# Nanobody variants against a DUF3052 domain-containing protein

The target was a DUF3052 domain-containing protein from Janibacter limosus.

Target sequence: MMGQSSAQGEDLARDAVSKLGFAKEQIVQEYGWDDDADEALRTAIEEVVGDPIEDEEYTGVVDAVILWWRDGDGDLTDALVDTLGTLAEGSSIVLLTPRPGQQDEVDPSEVDEAATTAGLHTSGNVMCSEYWVATRLAARKGVA

Starting nanobody, numbered sequentially along the chain: EVQLVESGGGLVQAGGSLRLSCVASGINLSGNFMAWYRQPPGNERDWVATIFRDLINYADSVKGRFTVSRDNAKNTLYLQMNSLEPEDTATYYCWDLQNSIWGQGTLVTVSS

Backbone model:
Amino acid sequence: MMGQSSAQGEDLARDAVSKLGFAKEQIVQEYGWDDDADEALRTAIEEVVGDPIEDEEYTGVVDAVILWWRDGDGDLTDALVDTLGTLAEGSSIVLLTPRPGQQDEVDPSEVDEAATTAGLHTSGNVMCSEYWVATRLAARKGVA
Amino acid sequence: EVQLVESGGGLVQAGGSLRLSCVASGINLSGNFMAWYRQPPGNERDWVATIFRDLINYADSVKGRFTVSRDNAKNTLYLQMNSLEPEDTATYYCWDLQNSIWGQGTLVTVSS
């Protein structure tokens, strides 16, 4: 079973990277990393962008942020706001939360509420692995 | 534009069965990650089951009693609930991951 799980994980990671809009030469910064982070996804992102993912200490402008966040990690709104400091205008956050059915899953309504409070909206969701779901968050269009 | 509408809830005696439906409009459910959740009165919402392509998972509390299926021609997700227990009393919701949308819920009451 382990071998099949690894192959399925690589397929999900590649599919997710394609759908999440990562592109060559982007600078990607990572928040909330821990040893439960999905290595297949991280590798797939790095392969597409062509550089290692930057850690939280990076101070340059980035093209995308990935945020690993689990139930119990605190206030999601605050976490989202914290990721905006280095993000280029018009870029997006990829929020990574445990999928429905996991012990530390995040209620989908909580994601929507936190995103709205942080001035963001969801613009796409995709399974990244057997454990992780990616939610693409972008600045809300127009005040009009 | 995109809607999920649950139906099929009602009052049933313990040991009975119900089939819930979740009909989608504005999206195609084929291949989507879909979930059933339930919210017992006065409690937090609990995960019940997921379906993604051919992968189906269930909460331990419903394994062997509940079955998820999908009818692509009718754009409908089903939850067949057998051997119902009073603890299954809840409002049942379907959720679509790709669009991040909930249905309005359908109430299931299991009397002892």

All structures and binding outcomes here were computed by a predictive model, and none was measured experimentally.

## CDR3 and CDR2 at the target's strands and R99 loop

With L97->M + S100->L in CDR3, the binder was predicted to underperform the starting design, which served as the first template. Binder L97 had rested against target V126, M127 and V133, whereas methionine lay against target P100 and made a backbone hydrogen bond to N125. Leucine at binder position 100 met target T122 and G124, and binder F33 shifted from target P100 to V133. Leaving the hydrophobic strand patch may have been costly, but the mutations were not separated.

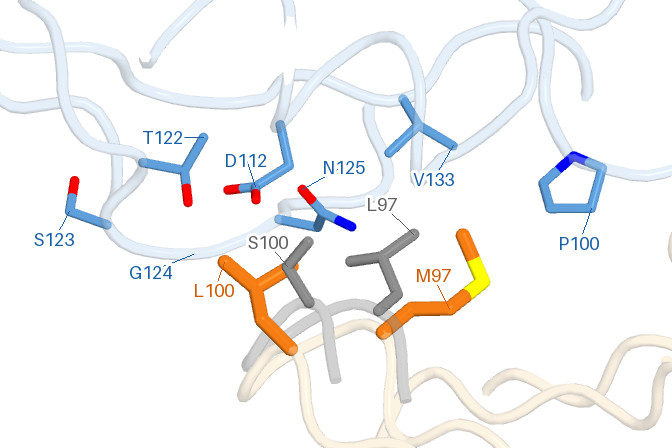
L97->M + S100->L near target P100, T122, G124, N125 and V133, with old side chains gray, new ones orange and target residues blue. The close-ups each come from a single predicted structure, whose polar contacts are dashed; only those that persist from model to model count as bonds in the text.

Taken as a pair, N57->M + Q98->S was expected to bind less tightly than the template. Binder N57 in CDR2 and Q98 in CDR3 had only grazed target R99 and N125, respectively. The model could not place the variant reliably, so its contacts offered no explanation.

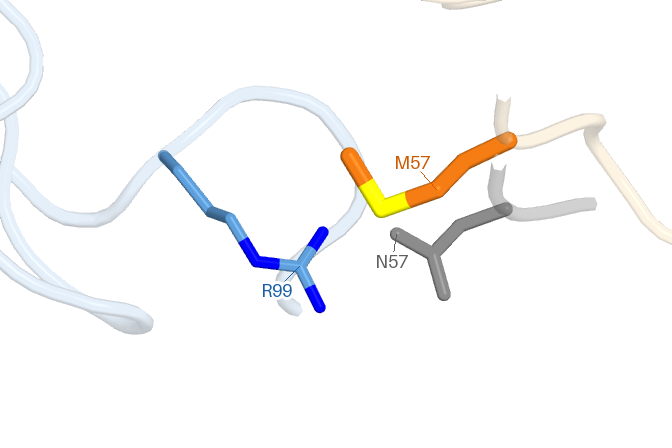
N57->M beside target R99.

For L55->E in CDR2, the prediction was that binding improved. The leucine had made no consistent contact, while glutamate formed a salt bridge with target R99. Pairing a negative charge with this loop arginine probably accounted for the gain, and the variant became the template.

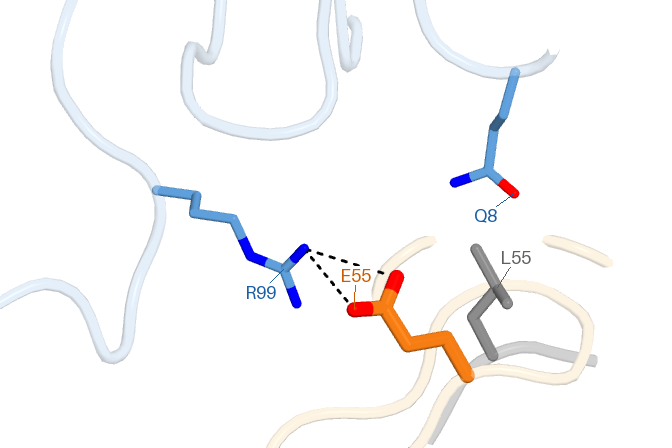
L55->E with target Q8 and R99.

The L97->Y + S100->T variant probably bound far less strongly, according to the model. Tyrosine kept a backbone hydrogen bond to target N125 but left V126, M127 and V133 for P100 and P108. Threonine lost the hydrogen bond that binder S100 made to N125 in this template. Binder F33 and W95 also lost contact with target P100, and F33 moved from R99 toward V133, suggesting a disturbance across the hydrophobic center.

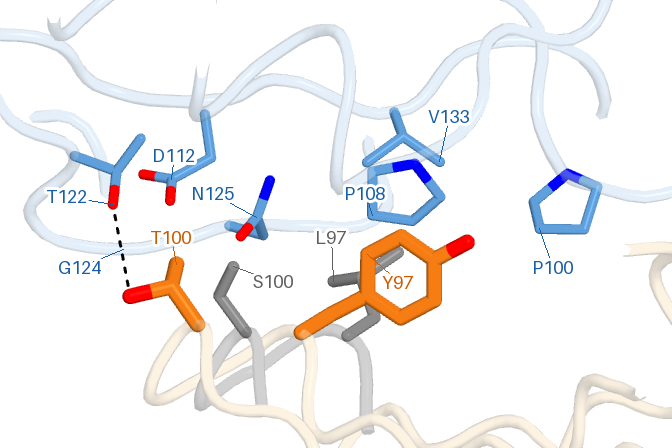
L97->Y + S100->T among target P100, P108, T122, N125 and V133.

## The surface around target P100

With T50->W + S100->H included, the binder was predicted to fall far short of the template. Binder T50 in CDR2 had touched target P100 and hydrogen-bonded to R99, while binder S100 had bonded to target N125. No dependable binding arrangement emerged for the variant. Crowding by either new ring was plausible but could not be confirmed.

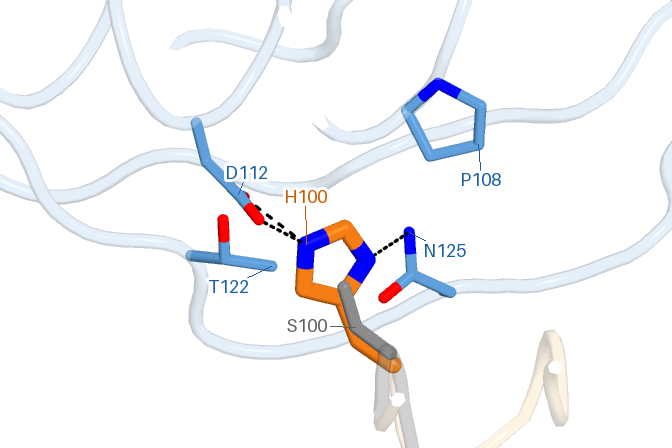
S100->H near target P108, D112, T122 and N125.

Considered together, F33->L + L97->M gave weaker predicted binding. In CDR1, leucine kept the contacts of F33 with target P100 and M127 but no longer reached R99. Methionine stayed against target V126, M127 and V133 but lost N125 and the backbone hydrogen bond to it, and binder T50 came away from target P100. Both replacements were hydrophobic, so shape seemed to matter as well.

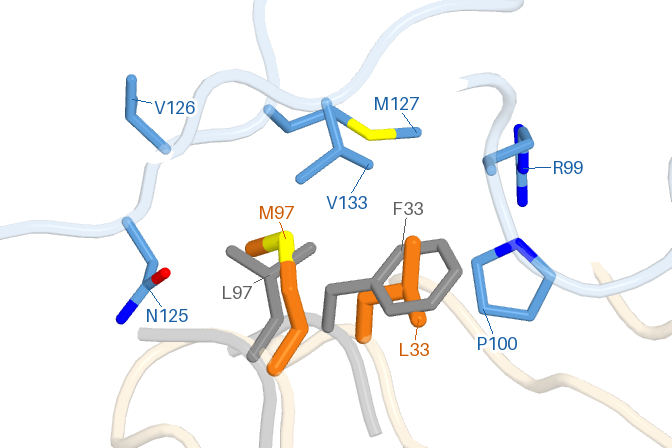
F33->L + L97->M with target R99, P100, N125, V126, M127 and V133.

The computed result for T50->V + S100->E was that binding deteriorated. Valine still touched target P100 but lacked the hydroxyl that had bonded to R99, and glutamate lay against target N125 without the serine's hydrogen bond. Binder N57 gained a hydrogen bond to R99, but E55 lost its salt bridge and W47 lost target P100. Binder D46 and E55 also approached target E105 and E130, respectively, so repulsion between negative charges may have contributed.

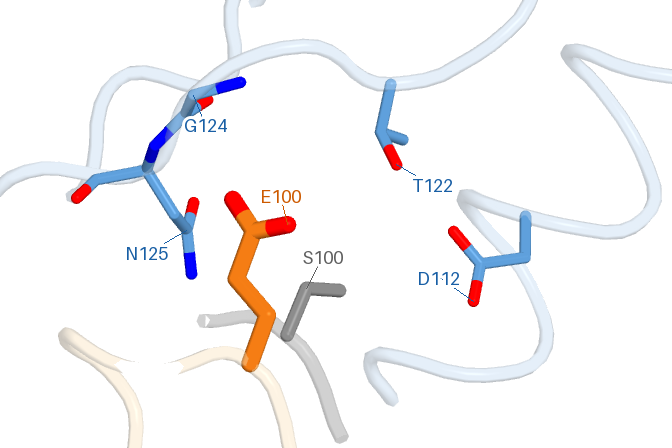
S100->E near target D112, T122, G124 and N125.

## CDR3 near target D112 and the CDR1–CDR2 face

The L97->F + S100->N variant was predicted to bind more strongly. Phenylalanine preserved the leucine's contacts with target N125, V126, M127 and V133, along with the backbone hydrogen bond to N125. Asparagine hydrogen-bonded to target D112 in a helix, where serine had bonded to N125. The ring may have covered the strand patch more fully, and the amide was a suitable donor for a carboxylate. Both mutations entered the template.

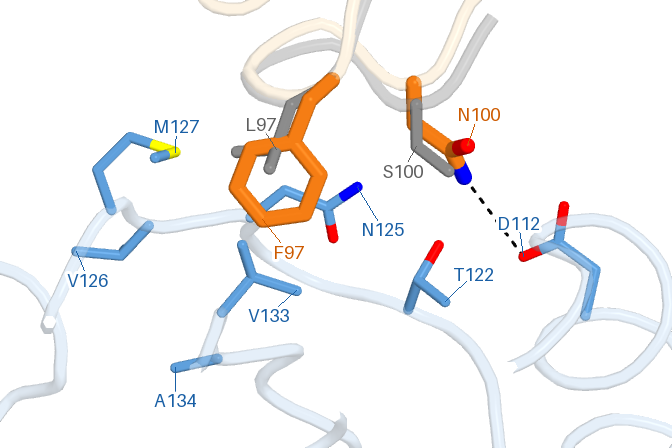
L97->F + S100->N with target D112, N125, V126, M127 and V133.

With L29->I + T50->A, the binder was expected to outbind the template. Position 29 in CDR1 made no consistent target contact with either side chain, and alanine gave up the threonine's contact with target P100. The contacts therefore did not explain the gain, and neither mutation could be credited alone. Both were carried forward.

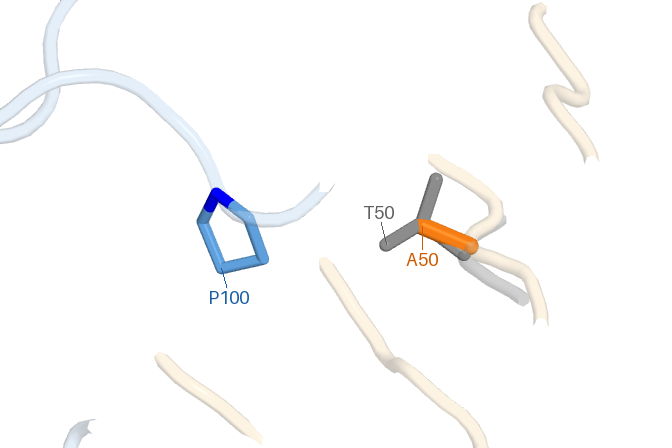
T50->A beside target P100.

As a pair, F33->M + E55->K bound far less tightly in the prediction. Methionine retained target P100 and M127 but lost R99. Lysine made no lasting contact, which removed the salt bridge to that same arginine. Losing both partners of R99 was a likely cause, and a positive side chain was poorly suited to replace either.

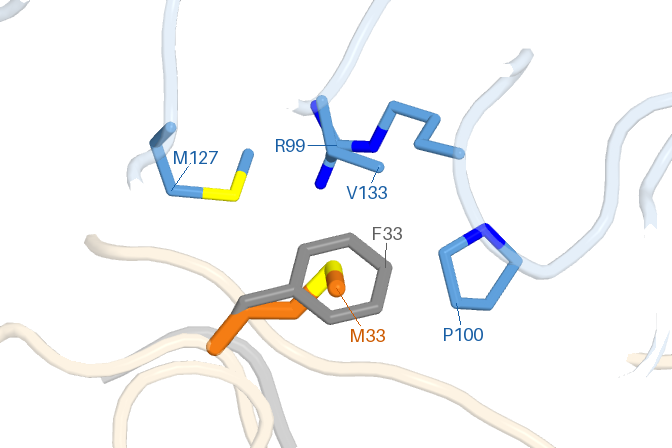
F33->M with target R99, P100, M127 and V133.

For N32->D + F52->W, predicted binding held steady, and the template was retained. Binder position 32 in CDR1 stayed clear of the target. In CDR2, tryptophan kept the phenylalanine's contacts with target L12 and M127 and also reached R99. The site appeared to accept a larger aromatic ring, although the pair brought no net benefit.

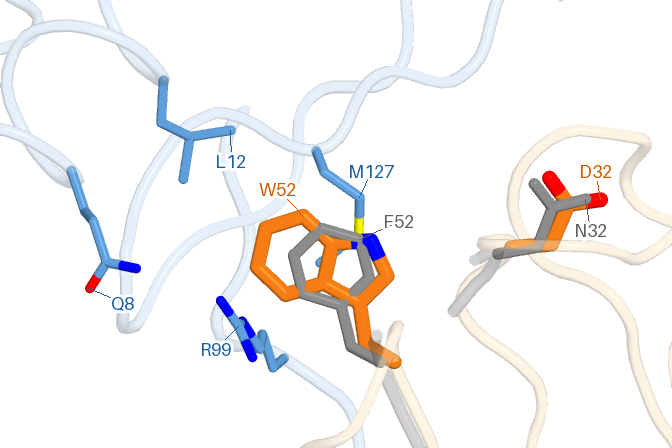
N32->D + F52->W with target Q8, L12, R99 and M127.

The N100->Q variant was predicted to bind far less strongly. Glutamine lost the hydrogen bond to target D112 and instead lay against N125 and bonded to it. The backbone hydrogen bond to N125 also passed from binder F97 to Q98. Because the side chains differed by only a methylene group, the result suggested that the amide's exact reach mattered for seating CDR3.

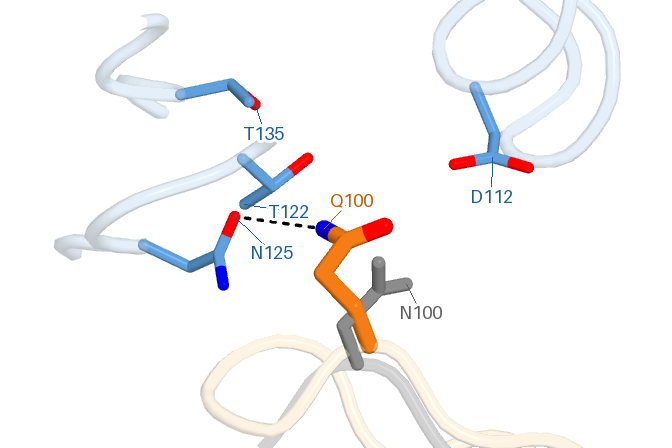
N100->Q near target D112, T122, N125 and T135.

## The aromatic positions and their neighbors

With R53->L + F97->L included, the binder was expected to underperform the template by a wide margin. Binder R53 in CDR2 had brushed target L12, and its replacement brushed Q8. Leucine at position 97 kept the same strand partners and backbone hydrogen bond as phenylalanine. These small contact changes did not account for so large a loss.

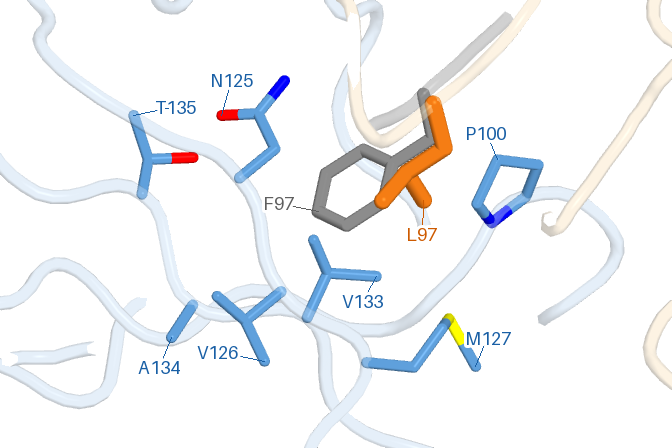
F97->L with target P100, N125, V126, M127 and V133.

Taken together, F52->W + I56->L was modelled as binding about as tightly as the template, and it was not adopted. Tryptophan again added target R99 to the contacts with L12 and M127, while binder position 56 in CDR2 had no stable partner before or after. This supported the view that either aromatic residue suited position 52.

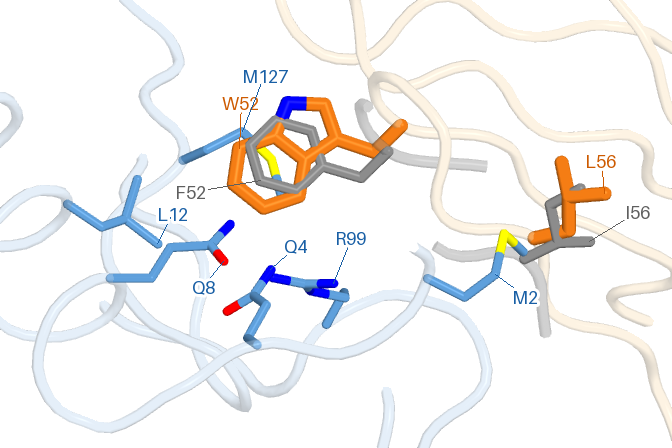
F52->W + I56->L with target Q8, L12, R99 and M127.

The computed outcome for N32->D + D54->E was essentially unchanged binding. Neither binder position, in CDR1 and CDR2 respectively, engaged the target consistently with its old or new side chain. That probably explained why an added charge and a longer acid were tolerated. The template stayed as it was.

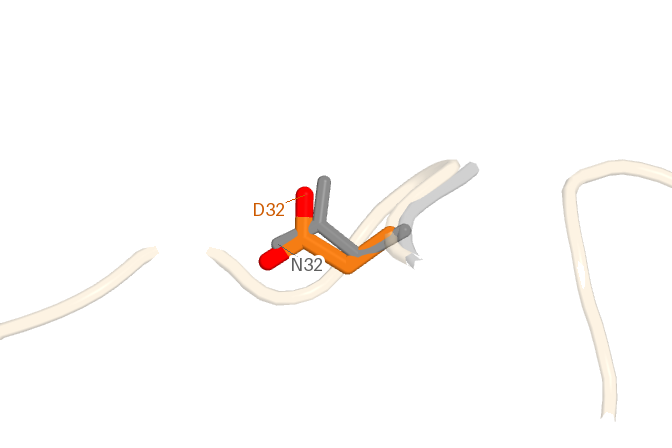
N32->D, with no target residue close enough to be drawn.

The F52->N + W95->I variant probably bound much less strongly, by the model's estimate. Binder F52 had covered target L12 and M127, and W95 in CDR3 had lain against target P100 and P108. Without these rings, the model found no convincing placement for the binder. Aromatic faces commonly stack well against prolines and aliphatic side chains, so either loss could have been responsible.

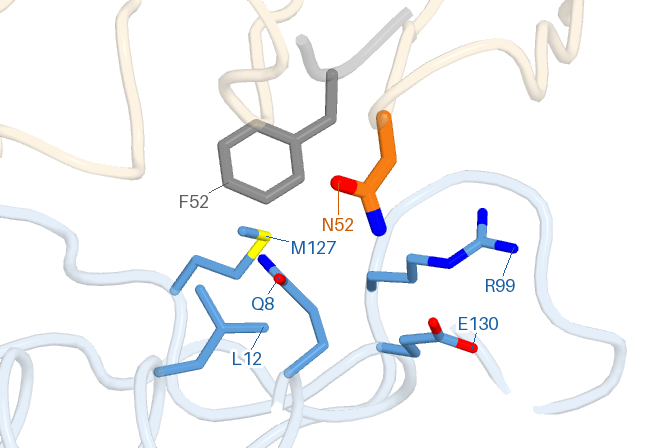
F52->N near target Q8, L12, R99, M127 and E130.

With F97->L as its only mutation, the binder was predicted to underperform the template. Leucine retained target N125, V126, M127 and V133 and the backbone hydrogen bond, so the advantage of phenylalanine presumably lay in how fully it covered them. The loss was smaller than for R53->L + F97->L, which implied that removing binder R53 had carried a cost of its own.

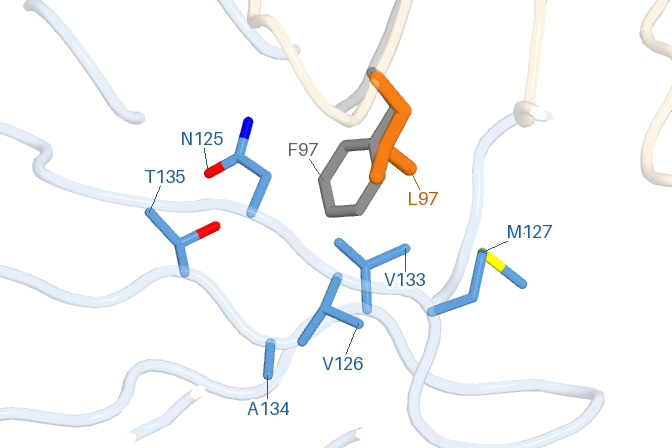
F97->L with target N125, V126, M127 and V133.

Taken alone, F33->W gave far weaker predicted binding. Tryptophan kept target R99, P100 and M127 and added V133, but binder framework residue R45 lost its salt bridge with target D107 and its hydrogen bond to S109. The larger ring may have tilted the binder enough to open that polar edge of the interface.

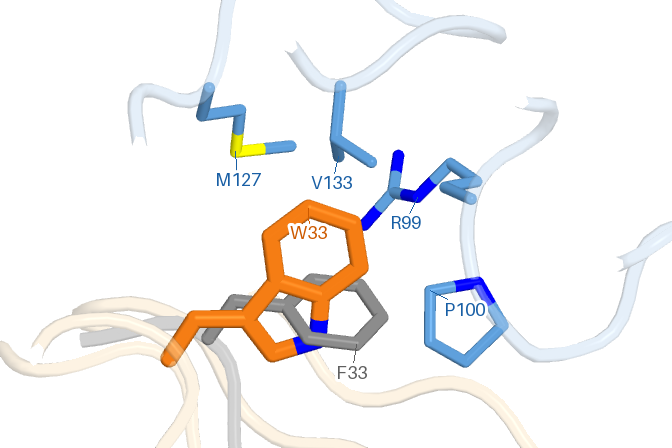
F33->W with target R99, P100, M127 and V133.

## The resulting interface

The best design carried L29->I + T50->A + L55->E + L97->F + S100->N. It was predicted to bind far better than the starting nanobody, and its interface was modelled with confidence.

Final sequence: EVQLVESGGGLVQAGGSLRLSCVASGINISGNFMAWYRQPPGNERDWVAAIFRDEINYADSVKGRFTVSRDNAKNTLYLQMNSLEPEDTATYYCWDFQNNIWGQGTLVTVSS

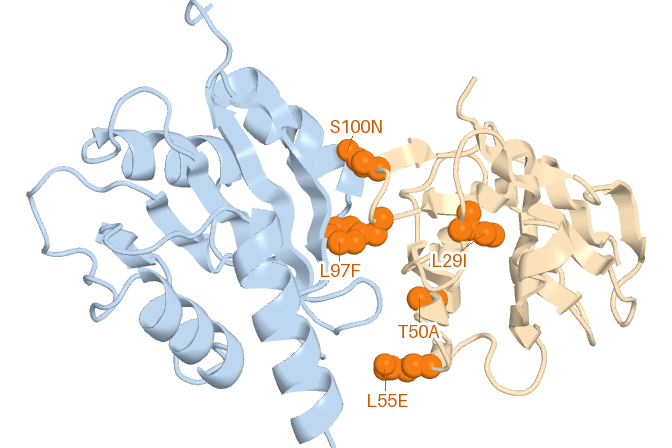
The whole final complex, with the target pale blue, the binder pale orange and side chains that differ from the start shown as orange spheres.

The predictions favored an aromatic center over the target's prolines and hydrophobic strand surface. Binder F33 covered target R99, P100 and M127, and phenylalanine was preferred there over tryptophan, while variants containing leucine or methionine also fared worse. Position 97 favored phenylalanine against target V126, M127 and V133, with a backbone hydrogen bond to N125. Position 52 accepted phenylalanine or tryptophan against target L12 and M127. Binder W95 spanned target P100 and P108, supported by framework W47 at P100 and G101 and by Y37 and W102 at P108, although these framework residues were never varied.

Around this center, the predictions favored specific polar partners: glutamate at binder position 55 for target R99, asparagine at binder position 100 for target D112, and binder R45 for target D107 and S109. Binder position 50 was small in the best design, and R53 appeared worth keeping despite its light contact. Binder positions 32, 54 and 56 tolerated the modest changes tried.

The predictions argued against enlarging binder F33, lengthening N100 to glutamine or reducing F97 to leucine. Combined mutations also counseled caution about a positive charge at binder position 55, a bulky residue at 50, tyrosine or methionine at 97, removing the rings at 52 and 95, and bringing acidic side chains close to target E105 or E130.